Mutational analysis of a minibinder against an SRPBCC domain-containing protein

The binder, a 73-residue helical minibinder, covers a surface made of a glutamate-rich helix, a neighbouring strand and several loops, including the C-terminal tail of the chain shown. The target is an SRPBCC domain-containing protein from Chitinophagaceae. All structures and binding effects described here are computed predictions, not measurements.

Target sequence: MKHNTSDFNCSITVPASASRAFQSICNVDAWWTTDLHGNTQHLNDSFTVAFYGETFVKFLITEMLPEKKIIWLVTDCYLHWIENKHEWTNTRVIWEIVQQGNQTHIHMTHEGLIPSAECYASCKEGWNEHIRGSLFQLLTQGKGNPVLPK

Starting binder: QPSALAEMEEYLRAVQSGPARPDESVFERFYELYDEAREELREDGGGSPEELKALSEAYMIMYLAFFAAQRNQ

This is the structural model for those sequences.
Amino acid sequence: MKHNTSDFNCSITVPASASRAFQSICNVDAWWTTDLHGNTQHLNDSFTVAFYGETFVKFLITEMLPEKKIIWLVTDCYLHWIENKHEWTNTRVIWEIVQQGNQTHIHMTHEGLIPSAECYASCKEGWNEHIRGSLFQLLTQGKGNPVLPK
Amino acid sequence: QPSALAEMEEYLRAVQSGPARPDESVFERFYELYDEAREELREDGGGSPEELKALSEAYMIMYLAFFAAQRNQ
Repeated sequence: MKHNTSDFNCSITVPASASRAFQSICNVDAWWTTDLHGNTQHLNDSFTVAFYGETFVKFLITEMLPEKKIIWLVTDCYLHWIENKHEWTNTRVIWEIVQQGNQTHIHMTHEGLIPSAECYASCKEGWNEHIRGSLFQLLTQGKGNPVLPK
Repeated sequence: QPSALAEMEEYLRAVQSGPARPDESVFERFYELYDEAREELREDGGGSPEELKALSEAYMIMYLAFFAAQRNQ
């Protein structure tokens, strides 16, 4: 896959270990959505996140370097609120984790989510809320703010 | 007669003052308003890319407001 500087990306810095950051990212129902099916912990695991209105995203974990890197390949999706329902399919969510002292930097790149995408503005808002808000809160306060779509 | 966009904004304000997790029928009504707003933009020549993206962003903001776990009573 190509590395495009216009791909959506998002970073947070937290006073937590790389180990805790890695585990929290994988605990997807703690920060993103409680409607989580499948397994999120190991290379080659697959999982589905679901939202209101038949919206779902299916992932395959194609890379996992403990405490350092995770890649989620989007294998299928349905984005009910836009015309291009499968726009995330074959994109990648790339997590990179770097600890420096008592701080850990988490950087996420959504490779293929670019400004020309129909969902870009809405998906940017969703990612910002869930990463800068929810995941940050999980790592700094012990409790995220996932959506409860059911 | 207000536009679908104006009704969406009023509906969001009313829902944000209510229970922490509104039922699915409440969000279904919001989605109908969102869909009507998209239709109104098409009738005016398809709307600009910026207008359609802004509407899509407003949808997500409202979705997150409706379904966030920490919207508790």

Each step mutates the parent sequence, the best design up to that point, and is compared with it. Residues belong to the binder unless labelled as the target's.

1. R21I+Y31Q+Q70L. Arg21 and Tyr31 hydrogen-bond to the backbones of target Leu148 and His80 respectively, and Gln70 to target Gln137, Gly144 and Asn145. The substitutions are predicted to be about neutral for affinity, and the parent sequence stays. Ile21 and Leu70 make no lasting contact and Gln31 only grazes the surface, while Arg71 now meets target Asn145. The original bonds therefore seem dispensable or replaceable.

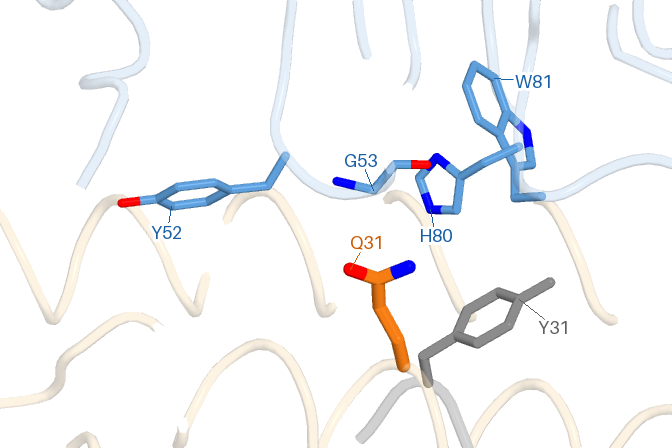
Y31Q beside target Tyr52, Gly53, His80 and Trp81, with the old side chain gray, the new one orange and target residues blue. Here and below, any dashes link polar atoms that lie close in one sampled model; a bond that most other predictions lack is treated as absent in the text.

2. R38H+K53Q. Arg38, in helix 2, forms salt bridges with target Glu83 and Glu118; Lys53, in helix 3, hydrogen-bonds to the backbone of target Pro115. The prediction is little change in binding, and neither mutation is kept. The binder sits differently, with His38 against target Lys58 and Asp76, so new contacts may offset the lost bridges.

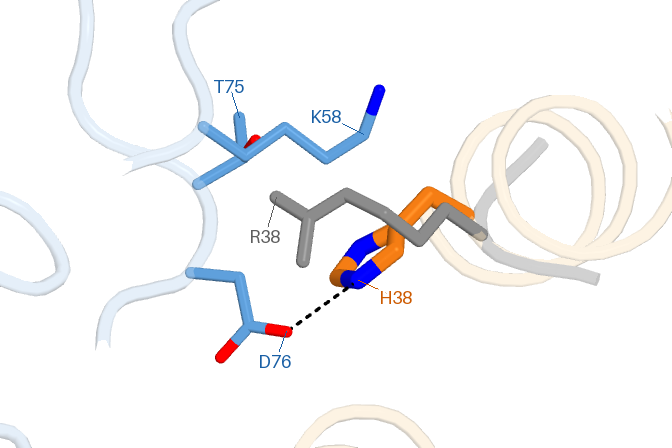
R38H with target Lys58, Thr75 and Asp76, the old binder overlaid on the new pose.

3. E28L+I61V+A68P. Ile61 rests on target Glu125, while Glu28 skims target Tyr52 and Ala68 the target's tail. With these mutations, the binder is predicted to grip far worse, and they are dropped. No reliable placement emerges. Proline lacks a backbone NH and may distort helix 3, although its effect is not isolated.

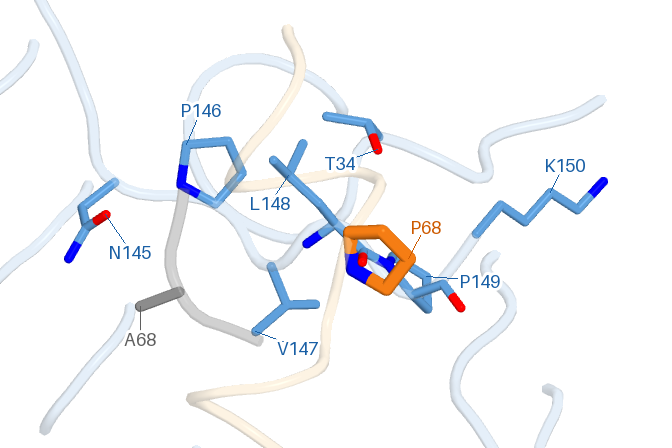
A68P on the parent pose, beside target Asn145 through Lys150.

4. E57L+L64F+F67Q. In helix 3, Glu57 touches target Ala121 near the like-charged target Glu125. Leu64 contacts target Glu125, Glu129 and His130, and Phe67 lies against target Tyr52, Val147 and Pro149. Predicted affinity stands above that of the parent sequence, which this variant replaces. Leu57 contacts target Ala121 and Glu125, Phe64 spans target Gly126, Glu129, His130 and Val147, and Gln67 hydrogen-bonds to the backbone of target Leu148. Less charge repulsion and broader packing may both contribute.

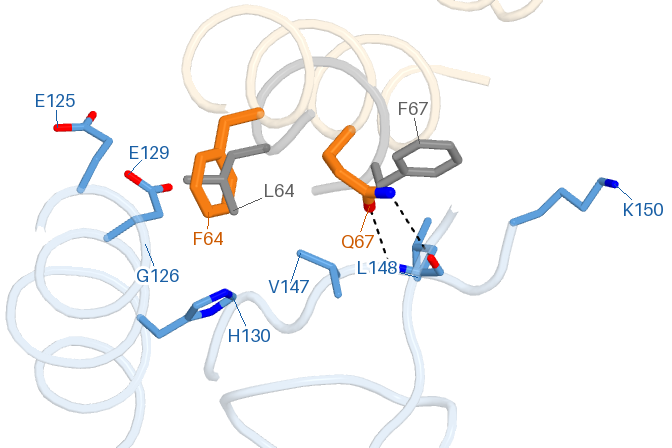
L64F+F67Q with target Gly126, Glu129, His130, Val147 and Leu148.

5. Y34A+K53Q+F64L+Q67A. Tyr34 lies on target Trp81 and bonds to its backbone, Lys53 and Gln67 bond to target Pro115 and Leu148, and Phe64 covers the target helix. The variant loses much of its predicted affinity and is discarded. Its position on the target is uncertain. Shrinking three contacting side chains together probably removes too much interface.

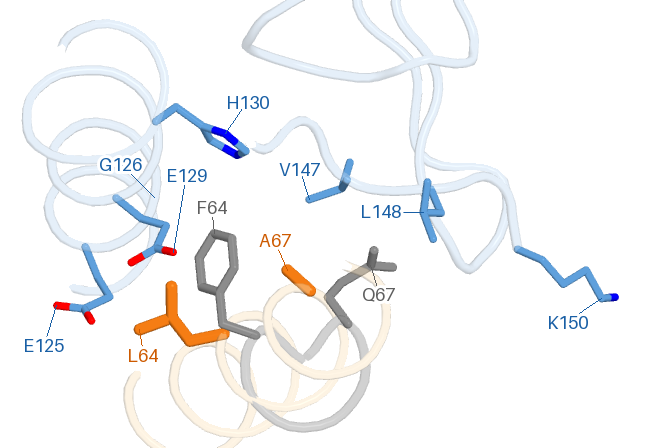
F64L+Q67A on the parent pose, near target Glu129, His130, Val147 and Leu148.

6. R38F+Y59R+M60H+Y63I. Arg38 pairs with target Glu83, Tyr59 contacts target His80 and Trp81, Met60 touches target Trp81, Ser122 and Glu125, and Tyr63 meets target Tyr52 and Val147. The substitutions sharply reduce predicted affinity and are not retained. No dependable complex is modelled, plausibly because a salt bridge and the central nonpolar packing are disturbed at once.

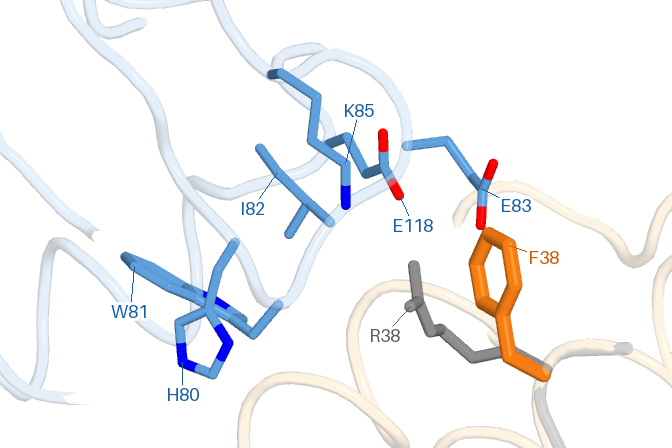
R38F on the parent pose, near target Trp81, Ile82, Glu83 and Glu118.

7. R38H. Besides bridging to target Glu83, Arg38 touches target Ile82 and bonds to the backbone of target Trp81. The prediction is much weaker binding, so arginine stays. Unlike in step 2, no credible alternative pose appears. Histidine is shorter and mostly uncharged, and probably cannot sustain the salt bridge.

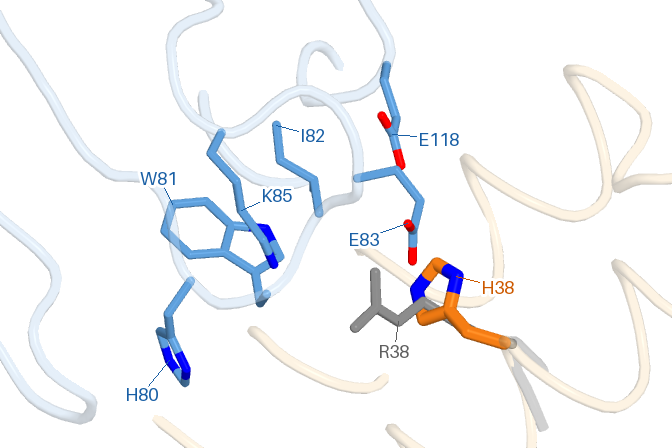
R38H on the parent pose, near target Trp81, Ile82, Glu83 and Glu118.

8. R42N+Y59L+R71L. Arg42 lightly brushes target Glu83, Tyr59 contacts target His80 and Trp81, and Arg71 hydrogen-bonds to target Asn145 and Pro146. With these mutations, the modelled grip is far worse, and the parent sequence stands. The binder cannot be placed reliably. Leucine offers neither an aromatic ring nor side-chain hydrogen bonds, and either loss could matter.

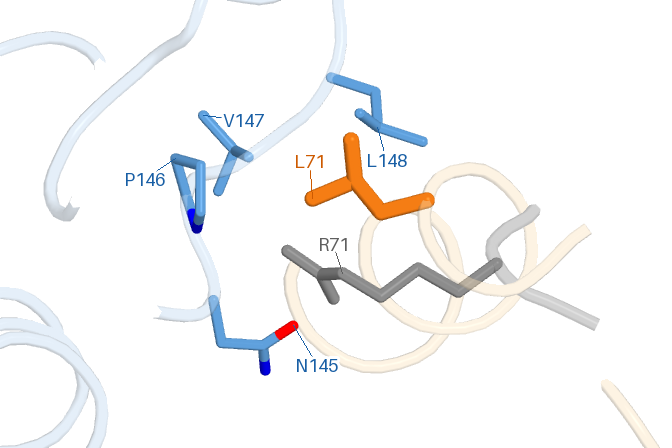
R71L on the parent pose, beside target Asn145 through Leu148.

9. R71M. Arg71, near the end of helix 3, bonds to the side chain of target Asn145 and the backbone of target Asn145 and Pro146. Computed affinity falls far below that of the parent sequence, which is retained. No trustworthy pose results. Methionine is long and flexible too, so the missing feature is probably arginine's charged, hydrogen-bonding tip.

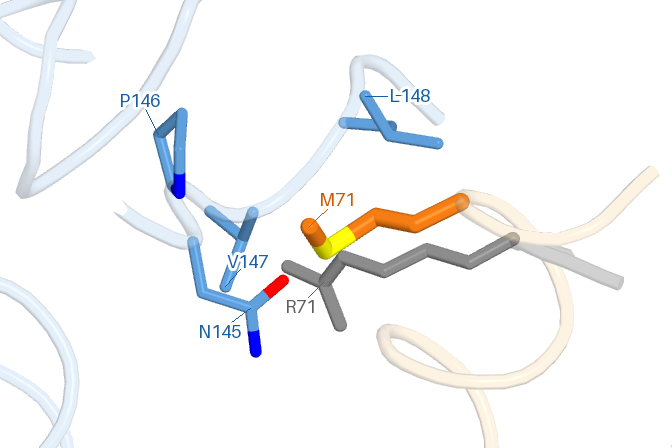
R71M on the parent pose, beside target Asn145 through Leu148.

10. K53M+F64M+F66L. Lys53 bonds to target Pro115, Phe64 reaches from the target helix to target Val147, and Phe66 touches target Tyr52. The variant roughly keeps its predicted affinity and is not adopted. Met53 meets target Ala121, Met64 retains target Glu129 and His130, and Leu66 has no stable contact. New hydrogen bonds from Ser56 and Tyr63 to the target backbone may balance the lost packing.

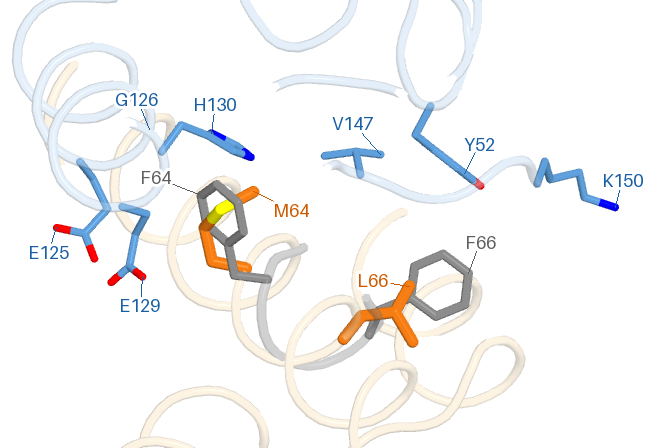
F64M+F66L with target Tyr52, Glu129, His130 and Val147.

11. K53Q. Lys53 hydrogen-bonds to the backbone of target Pro115, in the loop preceding the target helix. The substitution enhances predicted affinity and enters the parent sequence. Gln53 bonds to the backbones of target Pro115, Ala117 and Ala121 and rests against the last. Its amide can both donate and accept hydrogen bonds, which likely suits this exposed backbone.

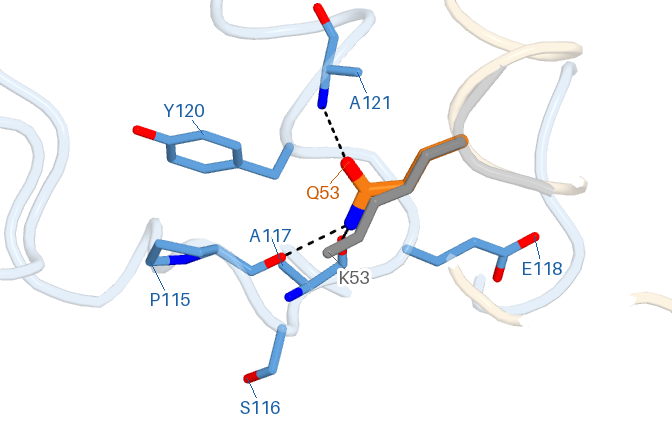
K53Q with target Pro115, Ala117, Glu118 and Ala121.

12. F27I+R38A. Phe27 lies against target Tyr52, and Arg38 pairs with target Glu83. The prediction is a large drop in binding, and both mutations are set aside. The complex has no well-defined arrangement. Given step 7, losing arginine may suffice, leaving the effect of Ile27 unknown.

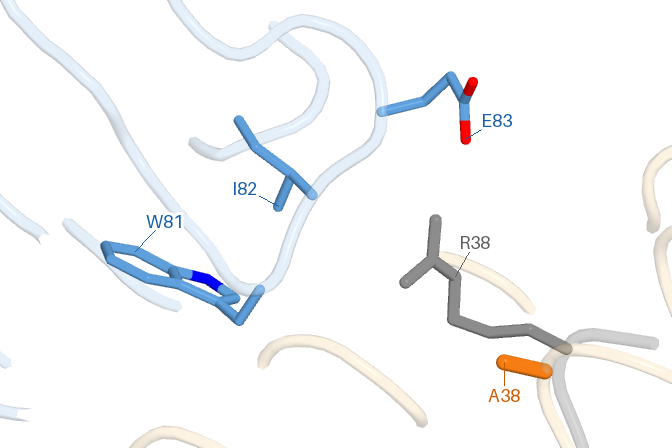
R38A on the parent pose, near target Trp81, Ile82 and Glu83.

13. Y34I+Q67W+R71F. Tyr34, Gln67 and Arg71 all hydrogen-bond to the target backbone, the first at target Trp81 and the others along the tail. With these mutations, the binder is expected to grip far worse, and they are rejected. Ile34 and Trp67 make only glancing contact, Phe71 touches target Asn145 without bonding, and the Arg38 salt bridge disappears. Hydrophobic bulk appears to be a poor replacement for this set of polar contacts.

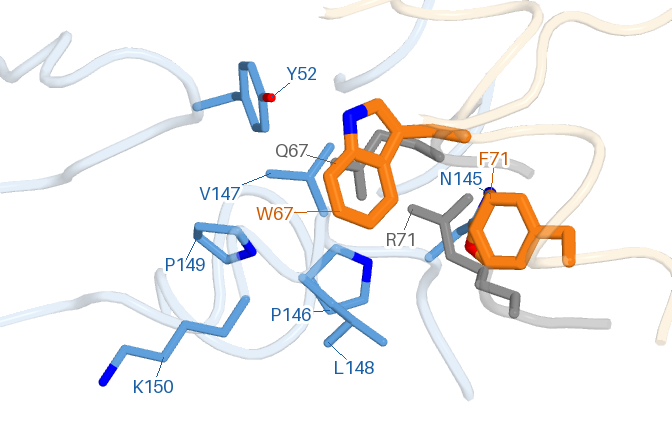
Q67W+R71F with target Tyr52 and Asn145 through Lys150.

14. E28D+R38M. Glu28 only skims target Tyr52, whereas Arg38 bridges to target Glu83. Predicted affinity stands far below that of the parent sequence, which remains in place. No secure placement is found. Uncharged methionine cannot form the bridge, making it the likelier cause, though the mutations are not separated.

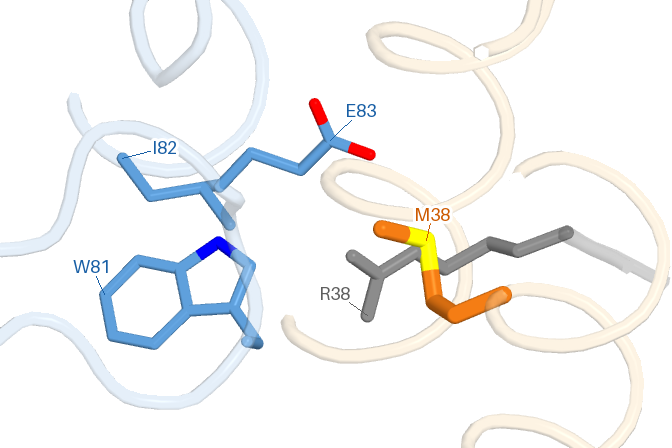
R38M with target Trp81, Ile82 and Glu83.

15. Y31D+Y59W. Tyr31 touches target His80, while Tyr59 hydrogen-bonds to that residue and also contacts target Trp81. The variant gains predicted affinity and becomes the parent sequence. Trp59 spans target Tyr52, His80 and Trp81, Asp31 hydrogen-bonds to target Tyr52, and Arg38 regains its bridge to target Glu118. The larger indole ring may fill this aromatic patch better, although Asp31 could share the credit.

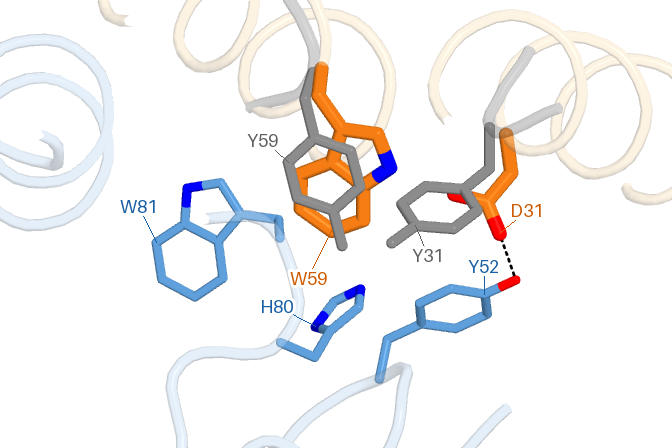
Y31D+Y59W with target Tyr52, His80 and Trp81.

16. R38F. Arg38 now bridges both target Glu83 and Glu118. The substitution greatly reduces predicted affinity and is not carried forward. The binder has no convincing pose, presumably because a nonpolar ring cannot pair with either carboxylate.

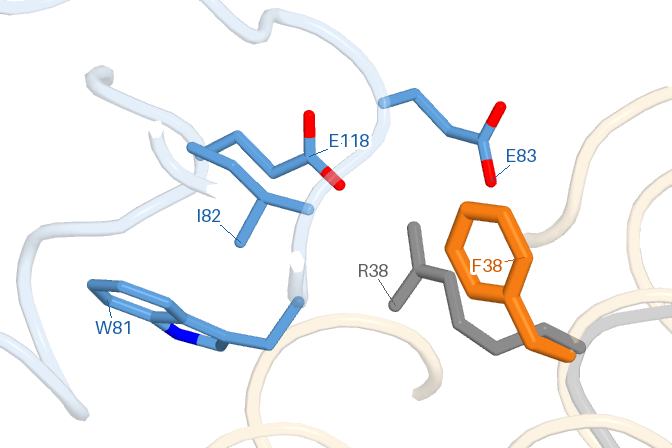
R38F on the parent pose, near target Trp81, Ile82, Glu83 and Glu118.

17. E24L+F27W+W59Y+F64L. Glu24 forms a salt bridge with target Lys150, Phe27 touches target Tyr52, Trp59 covers the target's aromatic patch, and Phe64 lies along its helix. The prediction is far weaker binding, and the parent sequence is unchanged. No reliable complex is available to explain this. Tyr59 and Leu64 both occur in the starting binder, so the lost bridge or crowding by Trp27 may add to any cost of reverting them.

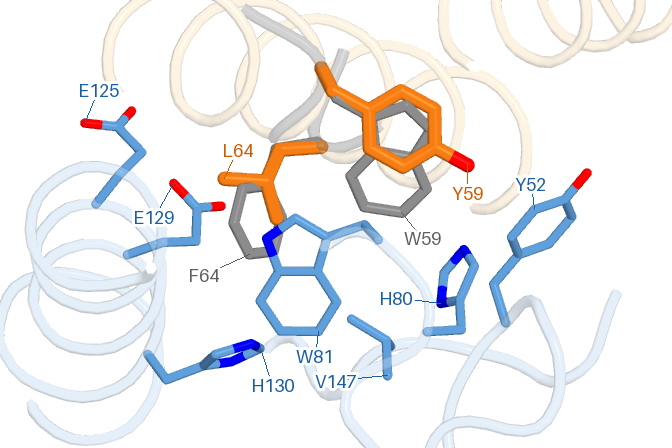
W59Y+F64L on the parent pose, near target Tyr52, His80, Trp81, Glu129 and His130.

18. P49L+S56G+Y63F+Q70R. Pro49 has no lasting contact, Ser56 grazes the area around target Trp81 and Ser122, Tyr63 rests on target Tyr52, and Gln70 brushes target Leu148. With these mutations, the binder is predicted to grip better, and all are kept. Leu49 reaches target Ser116, Phe63 contacts target Tyr52 and Val147, and Arg70 hydrogen-bonds to the backbones of target Leu148 and Pro149. Gly56 makes only slight contact, and Asp31 loses its hold on target Tyr52. Added contacts toward both ends of helix 3 may explain the gain.

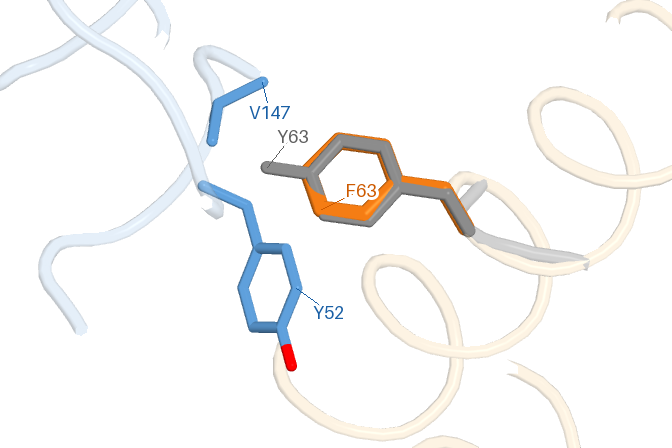
Y63F with target Tyr52 and Val147.

The best design overall comes from step 18 and carries Y31D+P49L+K53Q+S56G+E57L+Y59W+Y63F+L64F+F67Q+Q70R. It is predicted to bind far better than the starting binder, and its interface is modelled with confidence.

Final binder: QPSALAEMEEYLRAVQSGPARPDESVFERFDELYDEAREELREDGGGSLEELQALGLAWMIMFFAFQAARRNQ

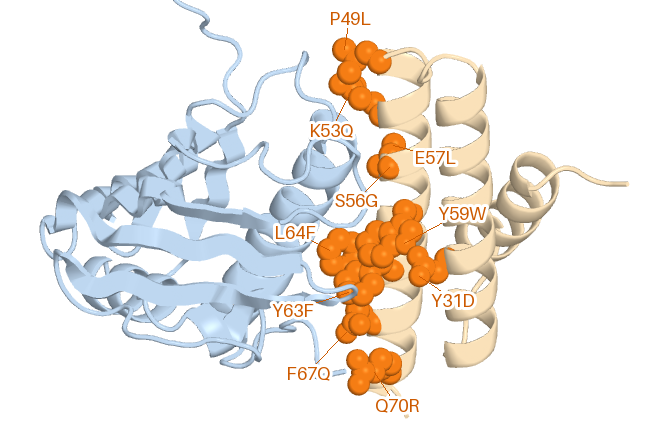
The final complex, with the target pale blue, the binder pale orange and side chains that differ from the start as orange spheres.

Against this target, the predictions favor a nonpolar face on helix 3. Trp59 and Phe63 cover the patch formed by target Tyr52, His80, Trp81 and Val147, while Leu57, Met60 and Phe64 lie along the target helix. From helix 2, Phe27 and Tyr34 add aromatic contacts with target Tyr52 and Trp81. These preferences come from combined mutations, so individual contributions remain uncertain.

Around that face, the predictions favor polar anchors: arginine at 38 for target Glu83 and Glu118, glutamine at 53 for the backbone near target Pro115, and arginine at 71 beside target Asn145. Single mutations support each of these. Arg42 also pairs with target Glu83, and Gln67 and Arg70 bond to the backbone of the target's tail. The predictions argue most clearly against replacing Arg38 or Arg71. More tentatively, they disfavor an acidic residue at 57, a non-aromatic one at 59, proline at 68, and loss of the hydrogen-bonding side chains at 34 and 67.